Biochemist: How does a small protein grip a surface where greasy side chains lie among lysines and acids, spread over strands, helices and loops? That is the problem this site on thiamine diphosphokinase from Bacillota poses for a 64-residue minibinder.

The target: MNKSTGFNNQNKILIITGGCICEEFLKSLVLNEQYTIIIVADKGLLAAYNLGLEVDFILGDFDSVPANLLSEYKNSASKILRFPSKKDKTDTEIALELALEQKPGIIDLIGATGSRMDHTMANIHLLMPALEQRVNAKILDPNNKIYLKNQSFTIKKDEQYGDYISLLPFSSKIEELTLRGFKYPLDGITLRAGSSLAISNEIMDEVAYVEFKEGILVVFETRD

The starting binder: MSGYEFEKFAADGSSSVVDLSDFPTEIIAKFLAEFHRFDNENGDDATLEEFDEFYRKFEERYGR

Predicted structure:
Amino acid sequence: MNKSTGFNNQNKILIITGGCICEEFLKSLVLNEQYTIIIVADKGLLAAYNLGLEVDFILGDFDSVPANLLSEYKNSASKILRFPSKKDKTDTEIALELALEQKPGIIDLIGATGSRMDHTMANIHLLMPALEQRVNAKILDPNNKIYLKNQSFTIKKDEQYGDYISLLPFSSKIEELTLRGFKYPLDGITLRAGSSLAISNEIMDEVAYVEFKEGILVVFETRD
Amino acid sequence: MSGYEFEKFAADGSSSVVDLSDFPTEIIAKFLAEFHRFDNENGDDATLEEFDEFYRKFEERYGR
């Protein structure tokens, strides 16, 4: 792939935004994944504080964050950007722009899911700039790993996040979709928006293949 | 008068504040990334004078 010239570098970035956060999941993630940069947006600061995390960037208007909470970070190495609540971009979008400027290999985004599906869908759309820059960015919560793909890829069974794989068109259609190594294989079909054909599949082989000629897939690796 | 503000703290609790409101958010993201790298190269302890000089150079490059 790359000749170790530095673009596929060691920067692994965690973004903690203001949606639903399971603190035990966040704690486990930080202990296991060795993030080099942690960016916190909005109410995500509360979860970071409760776990005693060192944070590189804090972003937000802070209207919903207790003033004493923010003061705990003022004498740390954290960099604080304040902005108005009314603006053209969400806190999460600004955090992703900052992360991408670091030229990372990986971006993990938590606090991007919750009860409001409109927020979740918007956050999934925000993964597009990372895809366009060939950065491995994904949304994580205890039940979901969500990412975009615009090229064929594989999933190793022993590395899958959960029990199910669901594929949906993120573009209007996916051309010549072939699924190999799955419980429910497909052979060169066109997957169109509005189809549930590729939902709740399961990996059967050691390696599962997702092959397609054109389009953008949203991929869900899920568990109950 | 609300806008995008960045604040750099010194160890004694003093600080410098810069108003980034005239920049597009893409440029603000570059500012944050560039200052992060600059500060890391100074052991995460850039002085307020070093920060002010960093900002002056940044503004010359992007401020129009």

Structural biologist: All structures and binding changes here are computed from predicted interfaces, not measured. Each binder mutant is compared with the reference, the best design so far.

Biochemist: Binder F6, in the first strand, touches target K79, I80 and L81. If we make F6->L, do we lose affinity?

Structural biologist: No, predicted affinity is kept, and the reference stays. Leucine still reaches target K79 and L81, apparently enough, although binder L32 loses its contact with L81.

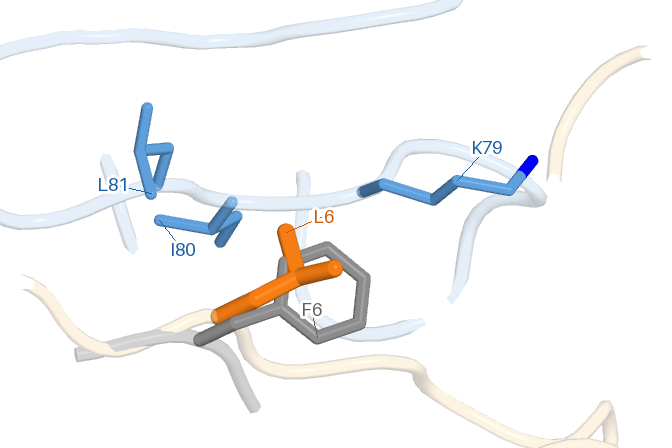
F6->L beside target K79, I80 and L81, with the old side chain gray, the new one orange and target residues blue. Each close-up shows one of several predicted models, with close polar atoms joined by dashes; a bond that most other predictions lack is treated as absent in the text.

Biochemist: Binder A29, in the first helix, touches target E97. How would A29->L change the interaction?

Structural biologist: It is predicted to strengthen it, giving a new reference. Leucine also reaches target L98. The added hydrophobic packing probably outweighs the loss of contacts from binder T25 and E26 to target K89.

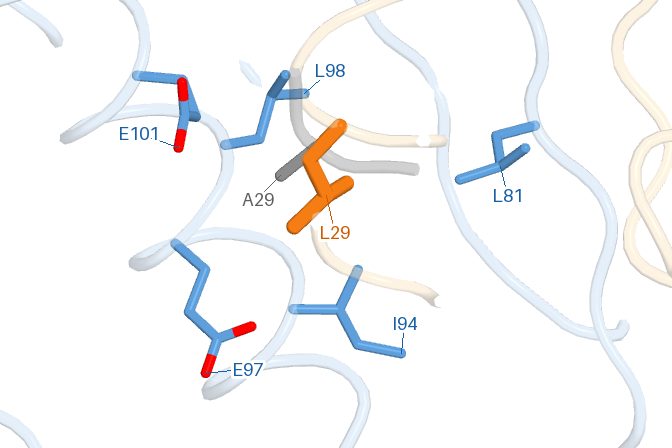
A29->L among target L81, I94, E97, L98 and E101.

Biochemist: Binder E7 pairs its backbone with target I80 and forms a salt bridge with target R82. How does E7->R compare with the reference?

Structural biologist: Modelled binding is about the same, so we leave it out. The bridge goes but the backbone hydrogen bond survives, suggesting that this charge pair is dispensable.

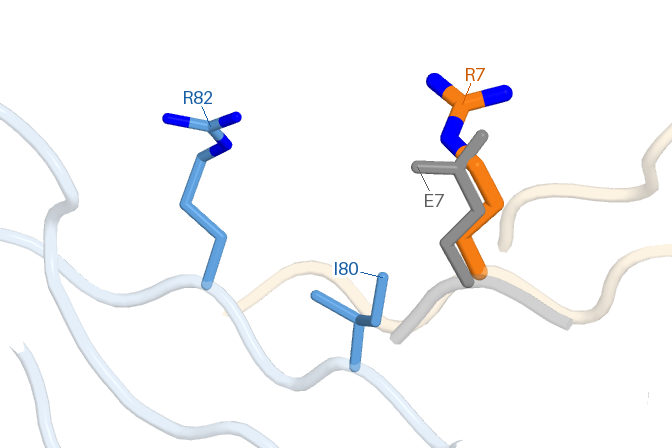
E7->R beside target I80 and R82.

Biochemist: Binder D45 sits in a loop, without lasting target contact. Would D45->Q hurt the grip?

Structural biologist: No, the predicted grip improves, and we keep it. Glutamine makes no lasting contact either, though binder R37 gains a hydrogen bond to the backbone of target E101. Any benefit seems indirect.

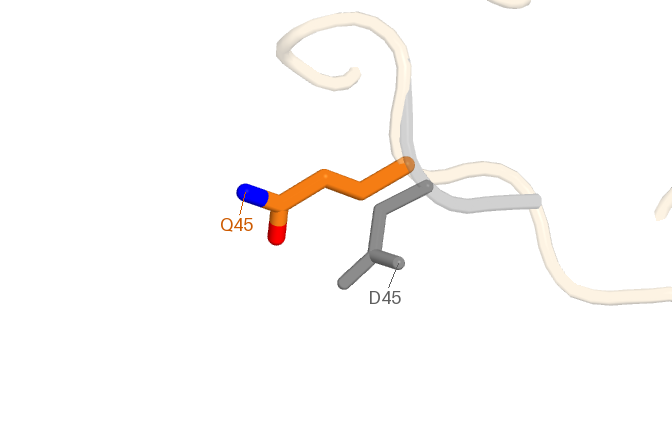
D45->Q, with no target residue near enough to draw.

Biochemist: Binder Y4 touches target L81, F83, P84 and I94, while binder E5 and R37 bond to the backbones of target R82 and E101. Evaluate Y4->N, E5->D and R37->W together: better, worse or equivalent?

Structural biologist: Far worse by prediction, so the reference stands. No reliable binding arrangement emerges. Losing the tyrosine's broad packing may contribute, but the replacements cannot be separated.

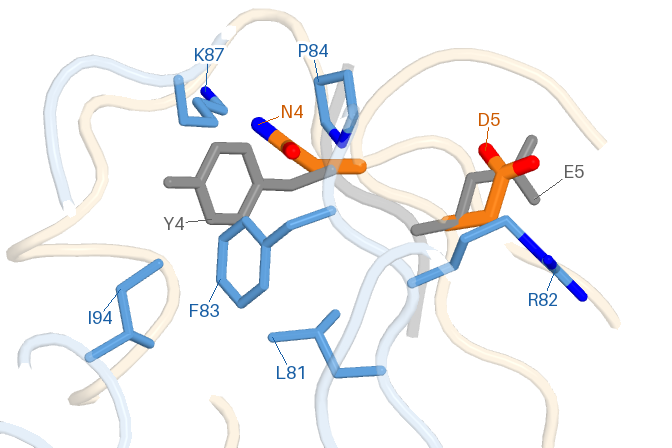
Y4->N and E5->D near target L81, R82, F83, P84 and I94.

Biochemist: Binder F9 touches target K74 and I80; S15, in our second strand, has no steady partner. If we make F9->R and S15->I, do we lose affinity?

Structural biologist: No, we gain predicted affinity and adopt both. R9 lies against target N75 and hydrogen-bonds to its backbone, while I15 grazes target K74 and N75. Binder E7 now bridges to target K74, and binder K8 meets target A77 and K79, so the gain may be spread along the strand.

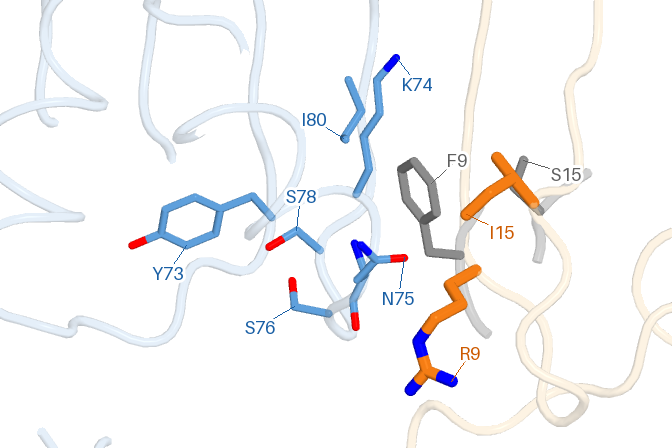
F9->R and S15->I near target K74, N75, S76 and I80.

Biochemist: Binder D39 and D44 both form salt bridges with target K79, and D44 touches target A77. How would D39->Y with D44->W change the interaction?

Structural biologist: It is expected to weaken it greatly, and we keep neither. The binder finds no convincing placement, plausibly because bulky rings replace both acids serving that lysine.

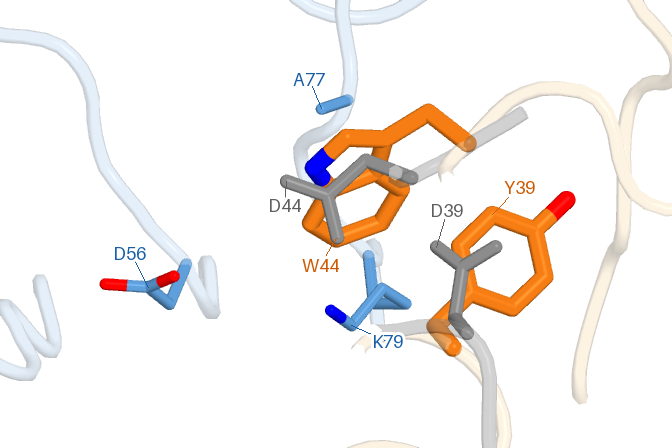
D39->Y and D44->W near target D56, A77 and K79.

Biochemist: Binder K8 touches target A77 and K79. Binder H36 touches target D56 and F57 and hydrogen-bonds to K79. Describe how K8->Y with H36->Y binds.

Structural biologist: In the model, much like the reference, which stays. Y36 adds contact with target I37 and hydrogen-bonds to D56 instead of K79. Y8 loses target A77, and binder D44 loses its bridge, so gains and losses may cancel.

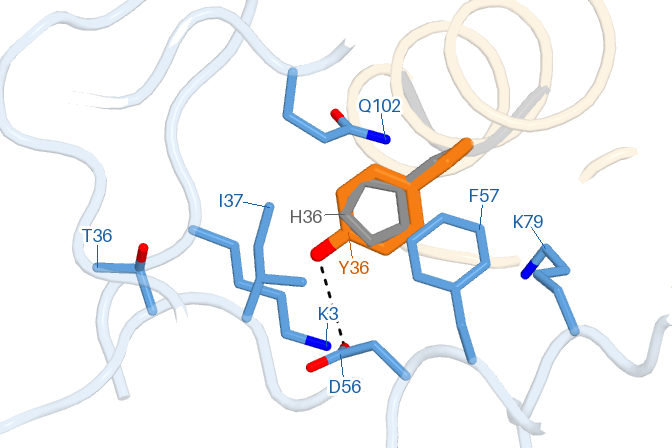
H36->Y among target I37, D56, F57 and K79.

Biochemist: Binder Y4 rests on target L81, F83 and P84, and binder E5 pairs backbones with target R82. Would Y4->F with E5->P hurt the grip?

Structural biologist: Yes, predicted binding weakens sharply, so both are dropped. Phenylalanine retains the ring's contacts, but the backbone bonds to target R82 and I80 vanish. Proline lacks an amide hydrogen and probably disrupts the strand pairing.

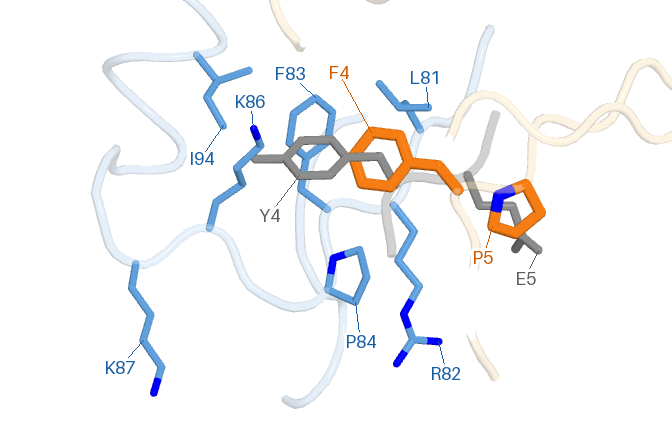
Y4->F and E5->P near target L81, R82, F83 and P84.

Biochemist: Binder F6 and K8 both touch target K79, and K8 also meets target A77. Is F6->A with K8->Y better, worse or equivalent?

Structural biologist: A worse binder, as computed, and we discard it. Neither new residue holds the target, the binder shifts, and its E5 loses the backbone bond to target R82. Since Y8 is tolerated alongside Y36, I suspect the small alanine, though it isn't tested alone.

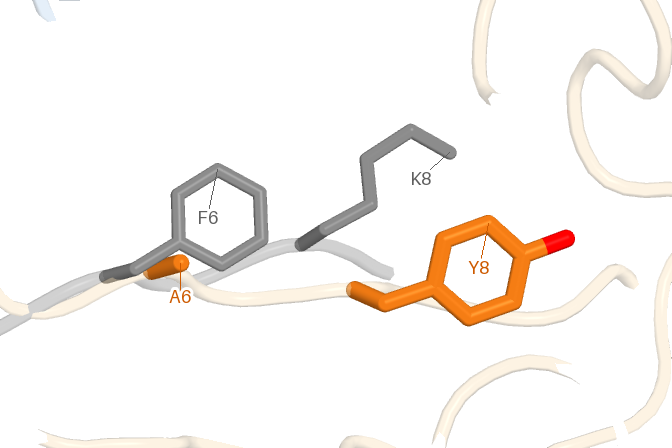
F6->A and K8->Y, with the old binder laid onto the new pose and no target residue near enough to draw.

Biochemist: Binder E7 bridges to target K74 and pairs with target I80; our helix residue T25 now lacks a steady partner. If we make E7->I and T25->L, does affinity fall?

Structural biologist: No, predicted affinity rises, and this becomes the reference. I7 keeps the backbone bond and nestles against target K74 and I80, L25 reaches target I94, and binder E5 gains a salt bridge to target R82. Either hydrophobic replacement could be helping.

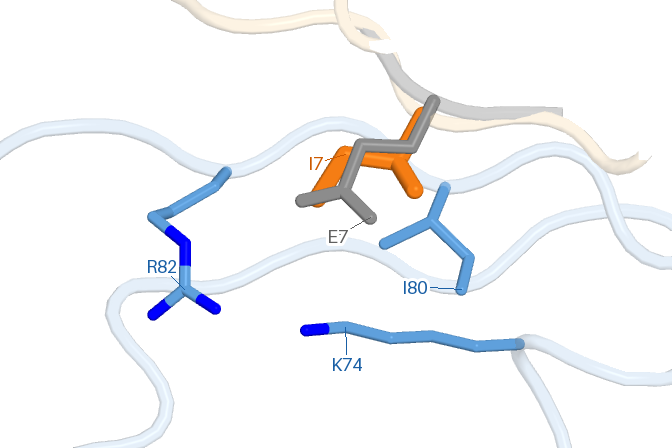
E7->I beside target K74, I80 and R82.

Biochemist: Binder K30 bridges to target E101, and binder D44 engages target A77 and K79. L48, in our second helix, has no lasting contact. How would K30->R, D44->R and L48->P change the interaction?

Structural biologist: They strengthen it in the prediction, and all carry forward. R30 keeps the bridge and also packs against target E101, while binder Q45 picks up target A77. Neither R44 nor P48 holds the target, and binder R9 trades its hydrogen bond for contact with target S76. Extra packing may help, but no single replacement earns the credit.

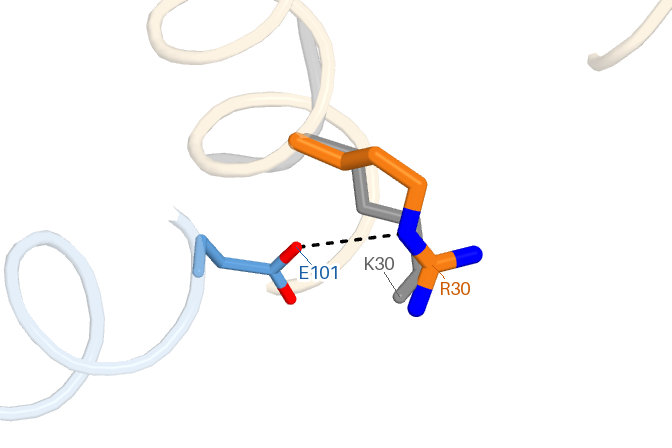
K30->R beside target E101.

Biochemist: Binder Y4 now touches target F83 and P84, while binder N42 and E59 have no steady partners. How does the mutant with Y4->P, N42->L and E59->K bind?

Structural biologist: About as tightly as the reference, by prediction, so nothing is adopted. P4 still touches target F83, and the other two remain unengaged. This loop position apparently can do without an aromatic ring.

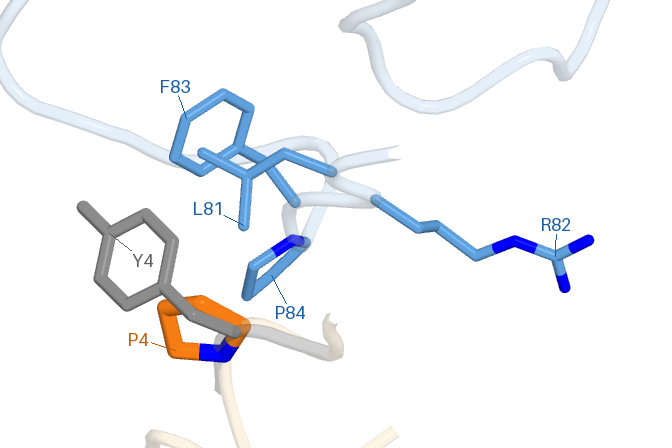
Y4->P near target L81, R82, F83 and P84.

Biochemist: Binder F6 touches target K79, binder L29 meets target I94, E97 and L98, and binder A33 meets target E101. Would F6->R, L29->M and A33->S hurt the grip?

Structural biologist: Yes, modelled binding is far weaker, and the reference stays. No dependable complex emerges. Arginine near target K79 could be repelled, and the helix replacements could disturb packing, but both ideas are conjecture.

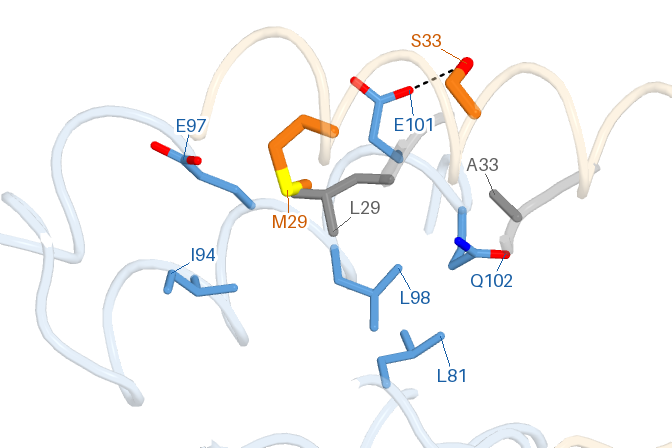
L29->M and A33->S near target I94, E97, L98 and E101.

Biochemist: Binder K8 now only brushes target S78, and binder N40 has no lasting contact. Evaluate K8->Y with N40->K.

Structural biologist: Equivalent in predicted binding, so neither is kept. Tyrosine likewise just skims target S78, and binder R9 loses target S76. Both replaced side chains seem peripheral here.

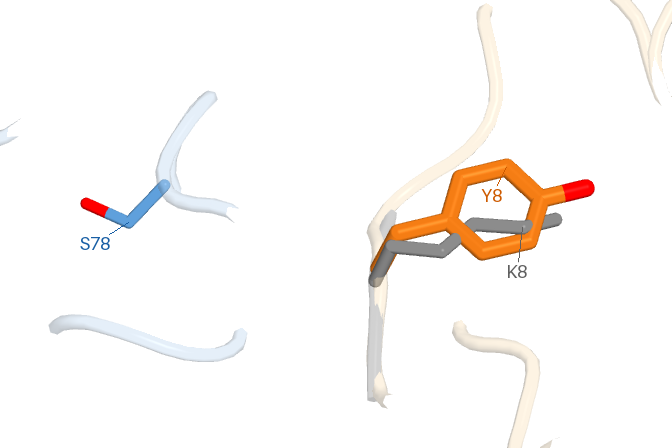
K8->Y beside target S78.

Biochemist: Which design comes out best overall?

Structural biologist: The one carrying E7->I, F9->R, S15->I, T25->L, A29->L, K30->R, D44->R, D45->Q and L48->P. It is predicted to bind far better than the start, with a confidently modelled interface.

Its sequence: MSGYEFIKRAADGSISVVDLSDFPLEIILRFLAEFHRFDNENGRQATPEEFDEFYRKFEERYGR

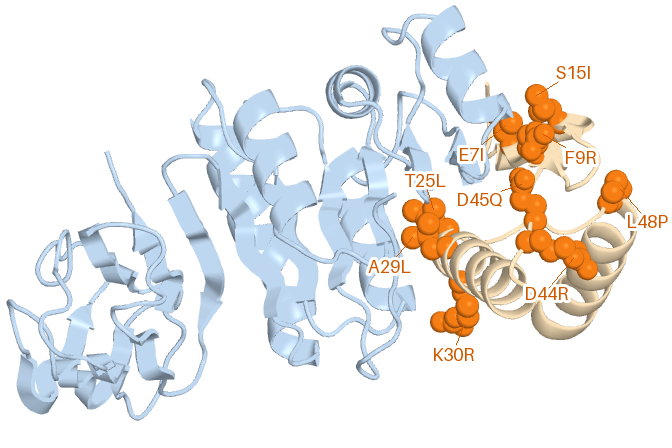
The final complex, with the target pale blue, the binder pale orange and side chains that differ from the start as orange spheres.

Biochemist: So what does this target want from a binder?

Structural biologist: The predictions favor a strand whose backbone at positions 5 and 7 pairs with target R82 and I80, with a sizeable hydrophobic residue such as phenylalanine or leucine at 6. Nearby, binder I7, R9 and I15 cover the region around target K74 and N75, though each arrives with another replacement.

On the binder's helix, they favor leucine at 29, and possibly 25, against the patch formed by target I94 and L98, while binder I28 and L32 cover target L81. Complementary charges flank that patch: a basic residue at 30 for target E101, and probably an acid at 39 for target K79. The acid at binder position 44 appears dispensable.

They argue against proline at 5, alanine or arginine at 6, bulky aromatics at both 39 and 44, and the combination of N4, D5 and W37. Each warning comes from grouped replacements, so blame on any one residue remains an inference.